# Designing a minibinder for a Rubrobacter ferredoxin domain protein

The target is a (2Fe-2S) ferredoxin domain-containing protein from Rubrobacter.

Target sequence: MKVRPYDAHVLLCGGGDCKKRGSKEVRKVLKAELRAAGLNRDVRVDSVDCLGFCKHGPNAVVYGPNGHGGTWYLGLDEGKVPEVVSAHLKEGRPAGHLAAEYRPRKGAS

Starting binder: GPAPYAEQILEVTLDNGSKFIVYVFRDSDELVEQFEIMAKAMKGQTPIFLMKDEKELKKAEKKLDKLAKKSKSNKLLIVGNLREAERKIEKLLQ

Structure prediction before any mutation:
């Protein structure tokens, strides 16, 4: 068994509604920005199903770095991604004006 | 801010080349808060939660049993160590 740690994990919505709102383009810019910042081996990106806010999408939740819990970014676009990478993923501080507070309720998403 | 709840995100590669993601949590309340999000977002994958502290692991298991009945989410696996994760992953591949 081989084990490889990541510093952070990005779950980006890839469901039908998020695709219509440009999640594929967001994912491309995100991976390009991570590579340019030298983070492409330290930050994992997965496209996942609906995160529960599809009408606001594309949406992402970011776990880490430094053990930070999930931080939600709603309504991402290609222009916002560089700041998420530089502030949150490189500097380790959520991009506060882009971040949303989310707490799942019992039985809701 | 609050203490970090996800210390590590691990890619585990089995000897047969199968790969899984293990999320290491320190705090059961943080794990429960993220449960529905992770289960829903990771459909088609089986996310595995690891809690090294036995007391927190028992708290998480108790809380998640209640939530799993309500959520209709993909199966989530909670383990106390990576060997347990390996066993449960191999069972899922059967």
């Amino acid at each position: 068994m081989k084990v490889r740690p990541y510093d952070a994990h990005v779950l980006l919505c890839g469901g039908g509604d998020c695709k219509k709102r440009g999640s594929k383009e967001v994912r491309k810019v995100l991976k390009a920005e991570l590579r340019a910042a030298g983070l492409n081996r330290d930050v994992r990106v997965d496209s996942v199903d609906c995160l529960g806010f599809c009408k606001h999408g594309p949406n992402a939740v970011v776990y880490g770095p430094n053990g930070h819990g999930g931080t939600w970014y709603l309504g991402l676009d290609e222009g916002k991604v560089p700041e998420v990478v530089s502030a949150h993923l490189k500097e380790g501080r959520p991009a506060g004006h882009l971040a949303a507070e989310y707490r799942p309720r019992k039985g809701a998403s | 801010g609050p203490a970090p709840y996800a210390e590590q995100i691990l890619e585990v590669t089995l000897d047969n080349g199968s790969k899984f993601i293990v999320y290491v949590f320190r705090d059961s309340d943080e794990l429960v808060e993220q449960f529905e999000i992770m289960a829903k977002a990771m459909k088609g994958q089986t996310p595995i939660f690891l809690m090294k502290d036995e007391k927190e692991l028992k708290k998480a298991e108790k809380k998640l049993d209640k939530l799993a009945k309500k959520s209709k989410s993909n199966k989530l696996l909670i383990v106390g160590n990576l060997r347990e994760a390996e066993r449960k992953i191999e069972k899922l591949l059967q």

All structures and outcomes here are computed predictions, not laboratory measurements.

## Trial 1

Q: What do I37->F in helix 1, K43->D in a loop and L82->V in helix 3 do to the starting binder?

A: It is predicted to bind worse, so the start remains the working design. F37 reaches target L11, L51 and V61, while V82 trades target V3 for M1. D43 puts a negative charge beside target D49, which loses its backbone hydrogen bond to binder A41. Repulsion may outweigh the added packing, though no substitution is tested alone.

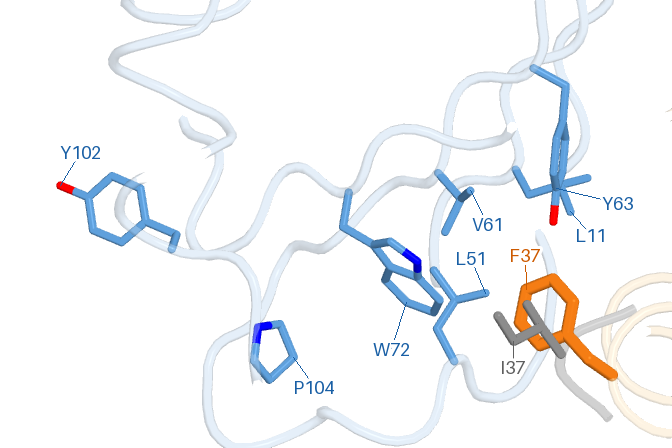
I37->F near target L11, L51, V61 and W72, with the old side chain gray, the new one orange and target residues blue. In every panel, a dashed line is a polar contact in that particular model; the text goes by what most predictions agree on, which may be fewer bonds.

## Trial 2

Q: How does the binder fare with E36->A in helix 1 and M42->S in the following loop?

A: Predicted affinity is about the same, and neither is kept. Position 36 has no lasting contact either way. The small serine gives up methionine's contact with target V48, and binder A41 loses its bond to target D49. New contacts, including a salt bridge from binder E11 to target R4, may compensate.

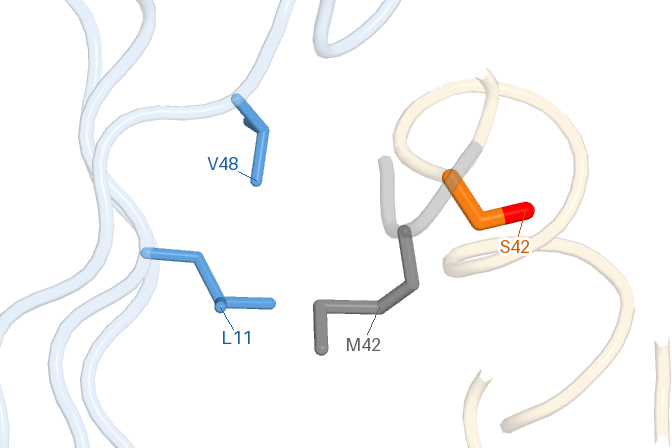
M42->S beside target L11 and V48.

## Trial 3

Q: What follows from K40->Q in helix 1 and K70->D in helix 2?

A: The model finds binding about equally likely, so the working design stands. Q40 loses lysine's hydrogen bond to target S109 and only grazes target C50 and L51, while position 70 stays off the interface. The bond to the target's last residue appears dispensable.

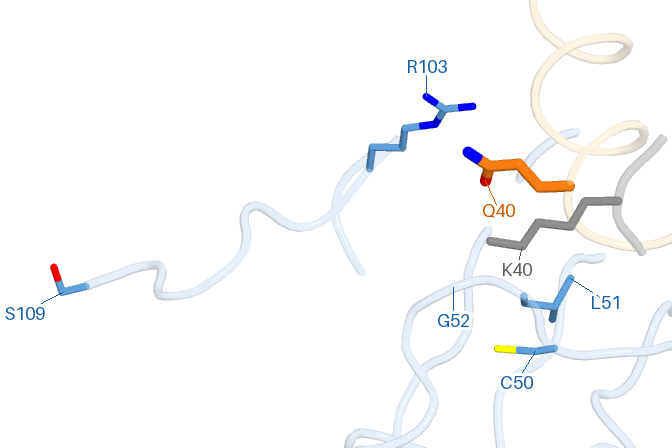
K40->Q with target C50, L51 and S109.

## Trial 4

Q: What happens when helix 1 takes Q34->V and I37->T?

A: The variant is predicted to bind about as well and is set aside. V34 still rests against target Y63 but cannot form glutamine's side-chain hydrogen bond. T37 keeps target W72 and loses target Y102. Smaller side chains seem sufficient against these aromatic rings.

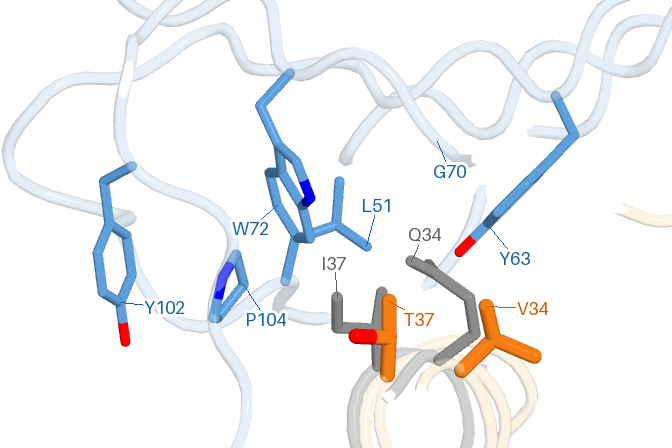
Q34->V and I37->T near target Y63, W72 and Y102.

## Trial 5

Q: What is the effect of the loop substitutions Y5->V and D15->E?

A: Predicted affinity hardly moves, and neither carries forward. Valine loses the tyrosine ring's packing against target H68 and G69. The longer E15 loses aspartate's hydrogen bond to the backbone of target M1. Neither interaction looks essential here.

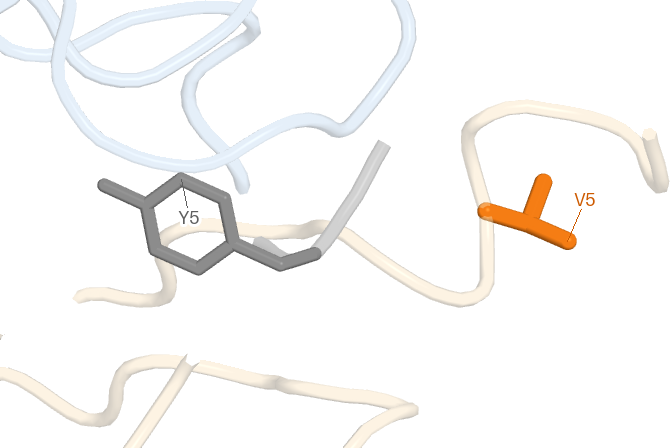
Y5->V, with the old binder overlaid on the new pose and no target residue near enough to draw.

## Trial 6

Q: How do L10->A in strand 1, and E33->K and M38->R in helix 1, affect the binder?

A: By the model, it is about as likely to bind, leaving the working design unchanged. A10 loses leucine's packing with target V3 and P5, R38 only skims target L11 and Y63 where methionine sat snugly, and K33 finds no partner. New packing of binder I9 against target Y6 and binder L14 against target M1 may offset the lost hydrophobic contact.

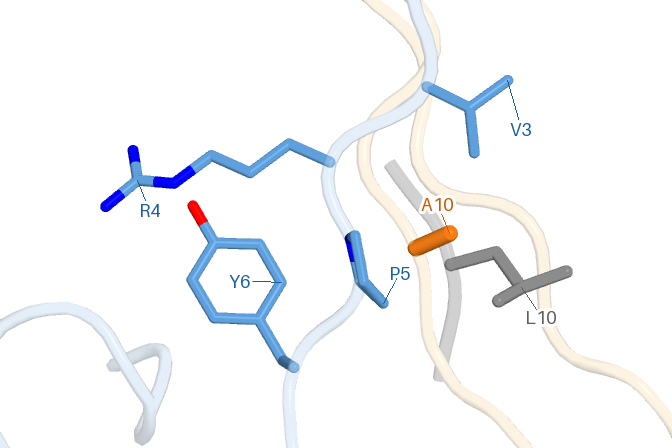
L10->A alongside target V3, R4, P5 and Y6.

## Trial 7

Q: What comes of A6->V in the N-terminal loop and E36->S in helix 1?

A: This variant is predicted to bind better and becomes the working design. Unlike alanine, V6 brushes target Y63, G67 and G69, while position 36 still has no stable contact. Binder Y23 gains target Y63, and binder I37 loses target Y102. Extra nonpolar surface around target Y63 may help, but these small changes do not clearly explain the gain.

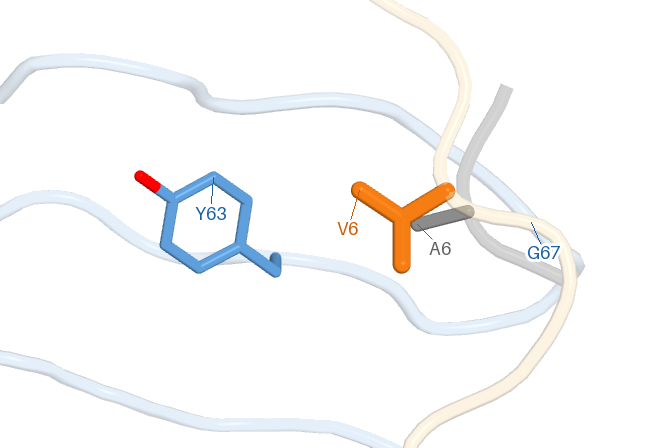
A6->V near target Y63 and G67.

## Trial 8

Q: What happens with I9->Y in strand 1, A41->W in helix 1 and Q45->H in a loop?

A: Binding is far less likely, by the model, and all three are dropped. The binder cannot be placed reliably, so its new contacts are unknown. In the working design, I9 fits among target Y6, A8, H9 and Y63, A41 lies against target V48 and L51, and Q45 is peripheral. Large rings at 9 or 41 could plausibly crowd these sites.

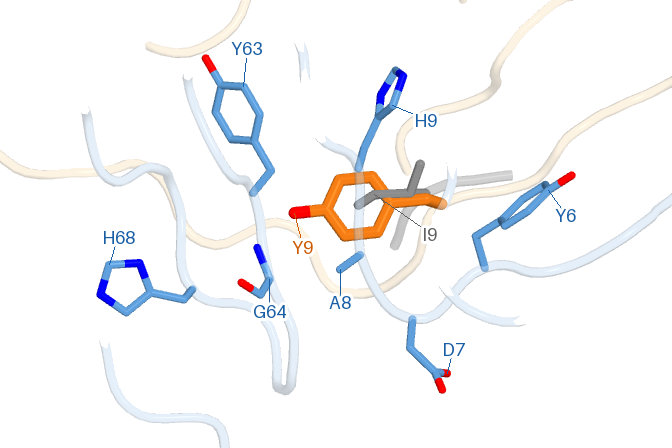
I9->Y with target Y6, A8, H9 and Y63.

## Trial 9

Q: How does the design respond to Y5->K in the N-terminal loop and I37->T in helix 1?

A: Predicted affinity is higher, and both join the working design. Where Y5 leaned on target G67, K5 forms a backbone hydrogen bond with it and contacts target G69, despite the nearby positive charge of target R103. T37 retains target W72. Since threonine was part of a neutral pair in trial 4, position 5 is the likelier contributor, though it is not isolated.

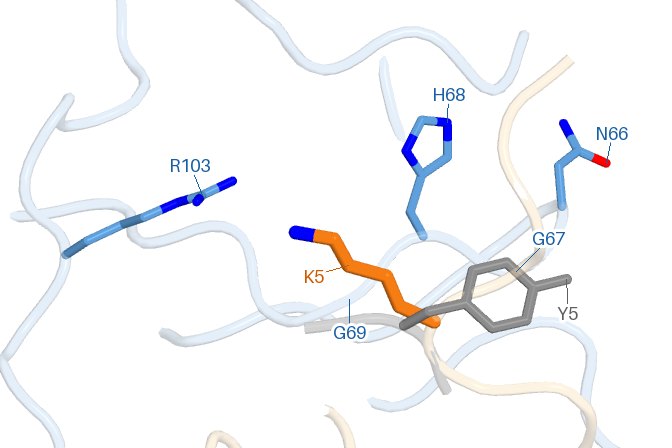
Y5->K beside target G67, G69 and R103.

## Trial 10

Q: What do Q34->A, S36->L and A41->G, all in helix 1, do together?

A: The binder is more likely to bind, by the model, and all three are kept. A34 touches target Y63 without glutamine's hydrogen bond, and G41 gives up most of alanine's contact with target V48. L36 reaches target P104, R105 and K106, which serine did not, and binder E33 gains a salt bridge to target R103. The smaller residues may let the helix settle differently while leucine extends its contact surface.

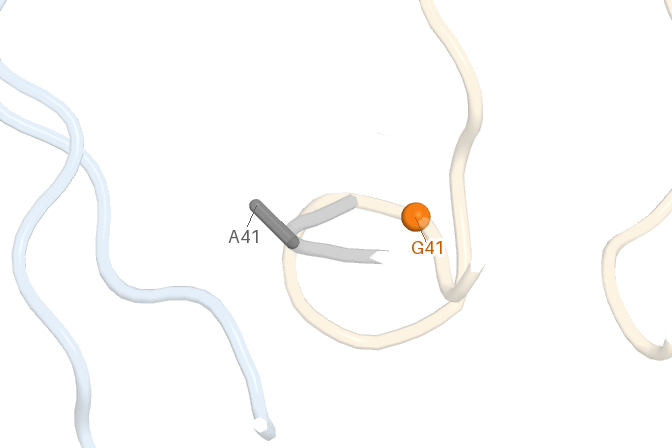
A41->G, with the old binder overlaid on the new pose and no target residue within drawing range.

## Trial 11

Q: What results from K5->M in the N-terminal loop and V32->A in helix 1?

A: Predicted affinity is lower, so neither is adopted. M5 preserves the backbone bond to target G67 and the contact with target G69. A32 loses a faint touch on target K106, binder V6 leaves target Y63, and binder K43 leaves target S47. Those losses may matter, as position 5's own contacts do not explain the drop.

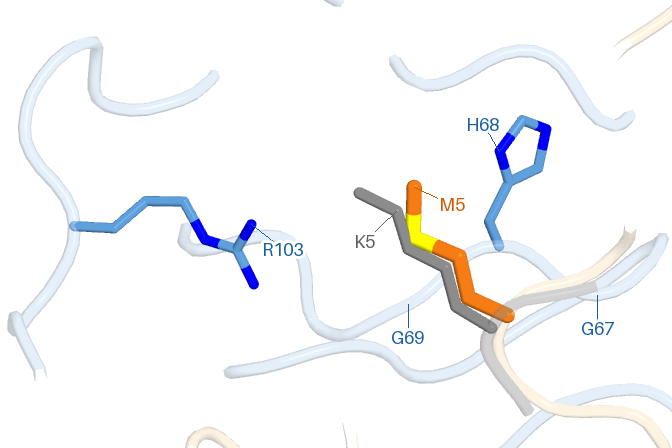
K5->M near target G67, G69 and R103.

## Trial 12

Q: What if K5->M is paired with M38->I in helix 1?

A: The pair is predicted to bind worse and is discarded. M5 again holds target G67 and G69, and I38 meets target L11 and Y63 as methionine did. Binder E33 loses its salt bridge to target R103. Two declines sharing M5 suggest that lysine suits this loop better, although each involves another substitution.

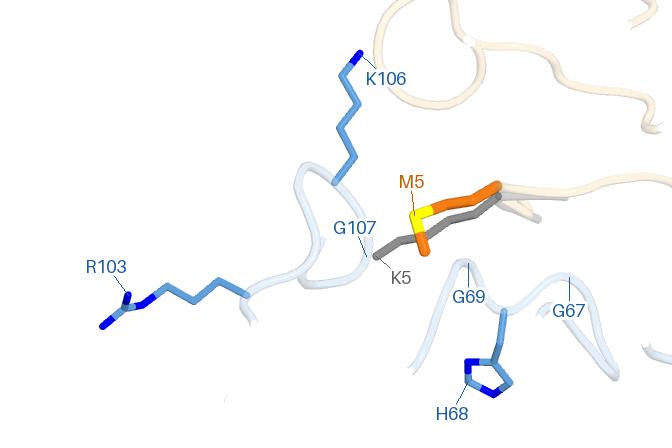
K5->M with target G67, G69, R103 and K106.

## Trial 13

Q: How do E33->W in helix 1 and R83->H in helix 3 fare?

A: Predicted affinity is essentially unchanged, and the working design stays. The uncharged W33 forfeits the salt bridge to target R103 and finds no replacement, while position 83 remains at the fringe of target M1. The salt bridge therefore seems to contribute little.

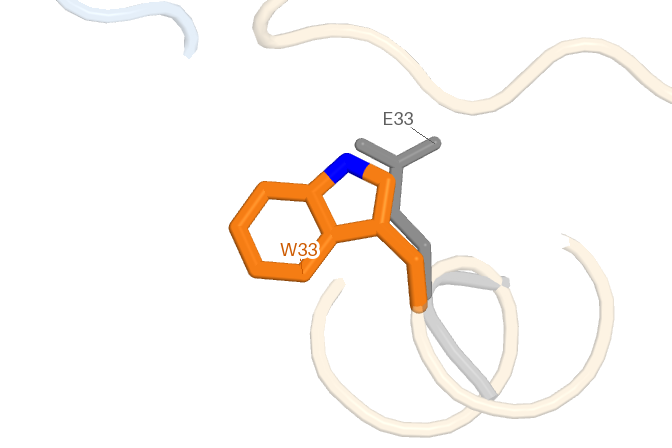
E33->W, with the old binder superposed on the new pose and no target residue close enough to show.

## Trial 14

Q: What follows from D15->P in a loop, with A34->M and K40->R in helix 1?

A: The model makes this variant less likely to bind, and it is not kept. Proline removes the hydrogen bond to target M1, though losing it was tolerated in trial 5. R40, like lysine, makes only glancing contact. M34 stays against target Y63, but binder V6 and M38 both lose that ring, so the longer side chain may displace its neighbors.

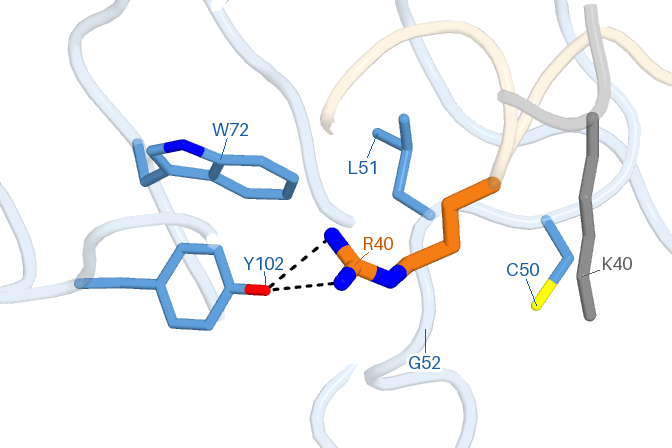
K40->R near target C50, L51 and G52, with the old binder overlaid on the new pose.

## Trial 15

Q: What is the effect of K5->Y in the N-terminal loop and E33->V in helix 1?

A: Predicted affinity is far lower, and both are rejected. Y5 touches target G67 without lysine's backbone bond, and V33 loses the salt bridge to target R103. The binder shifts, taking its V6 and A34 off target Y63. Because trial 13 tolerated losing the salt bridge, tyrosine is the stronger suspect, though valine may also suit the helix poorly.

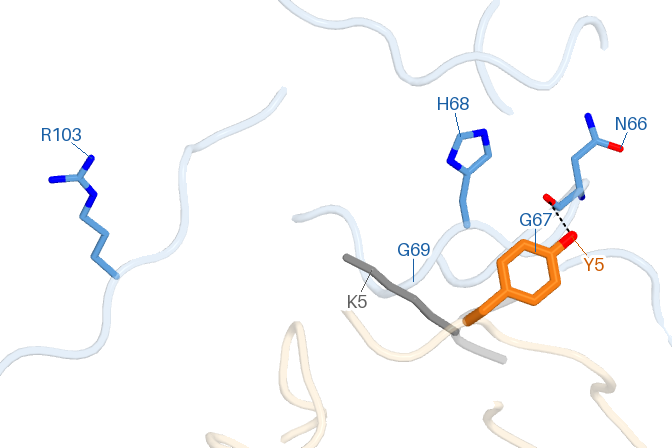
K5->Y beside target G67, H68, G69 and R103.

## Trial 16

Q: What comes of E11->D in strand 1, Y23->M in strand 2 and L82->W in helix 3?

A: The binder is predicted to bind far worse, so none is retained. No trustworthy arrangement of the complex emerges. Beforehand, E11 pairs with the backbone of target R4 and forms a salt bridge with target R44, Y23 hydrogen-bonds to target H9, and L82 touches target M1. Aspartate's shorter reach, the missing tyrosine hydroxyl or tryptophan's bulk could each be responsible.

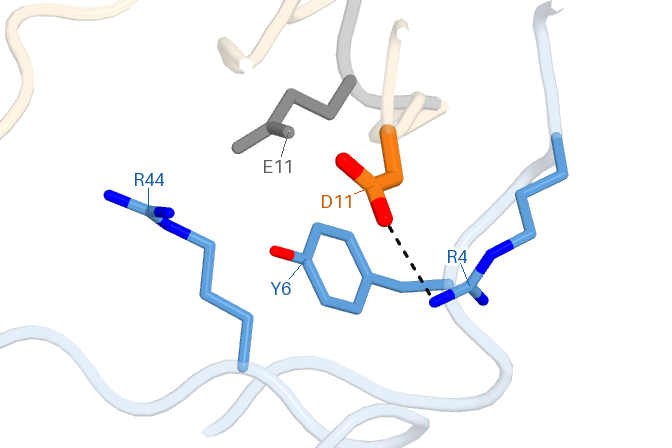
E11->D with target R4, Y6 and R44.

## Trial 17

Q: What happens with M38->Q in helix 1 and M42->F in the following loop?

A: The variant is predicted to bind better and becomes the working design. Q38 keeps methionine's contacts with target L11 and Y63. F42 retains target L11 and V48 while releasing target H9 and D46, and binder G41 gains backbone hydrogen bonds to target D49 and C50. The rigid ring may seat the helix end on this hydrophobic patch, but the credit belongs to the pair.

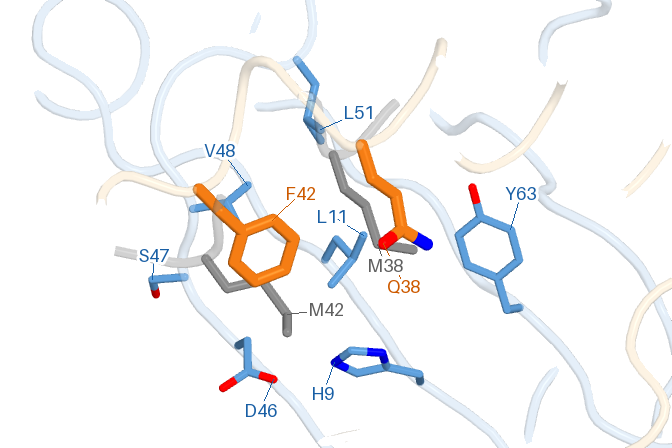
M38->Q and M42->F near target L11, V48 and Y63.

## The resulting design

The working design from trial 17 is the best overall, with far higher predicted affinity than the start. It carries Y5->K, A6->V, Q34->A, E36->L (by way of serine), I37->T, M38->Q, A41->G and M42->F, and its interface is modelled with confidence.

Final binder: GPAPKVEQILEVTLDNGSKFIVYVFRDSDELVEAFLTQAKGFKGQTPIFLMKDEKELKKAEKKLDKLAKKSKSNKLLIVGNLREAERKIEKLLQ

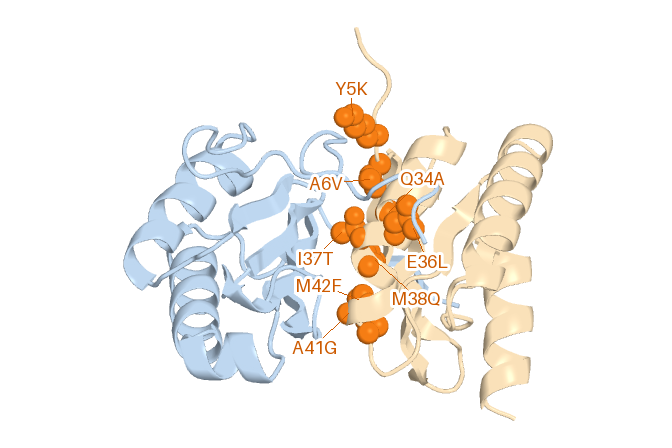
The whole final complex, with the target pale blue, the binder pale orange and side chains that differ from the start as orange spheres.

## What this target wants from a binder

The predictions favor a strand that pairs with the target's N-terminal segment: binder I9, E11 and T13 form backbone hydrogen bonds with target Y6, R4 and K2, respectively. The best design keeps an aliphatic residue at 9, a glutamate at 11 that reaches target R44, and a tyrosine at 23 against target H9 and Y63.

In the binder's N-terminal loop, they favor lysine at 5 and valine at 6, whose backbones bond to target G67. Along helix 1 and just beyond it, they favor small residues at 34 and 41, threonine at 37 against target W72, glutamine at 38 against target L11 and Y63, and phenylalanine at 42 over target L11 and V48. Leucine at 36 accompanies a gain, though its contacts do not persist in the final interface.

Lower predicted affinity accompanies methionine or tyrosine in place of binder K5, methionine at 34, and an acid at 43 beside target D49. The predictions also argue strongly against combining large rings at 9 and 41, or shortening E11 while replacing Y23 and enlarging L82. Every trial changes several positions, so each single-position preference remains an inference.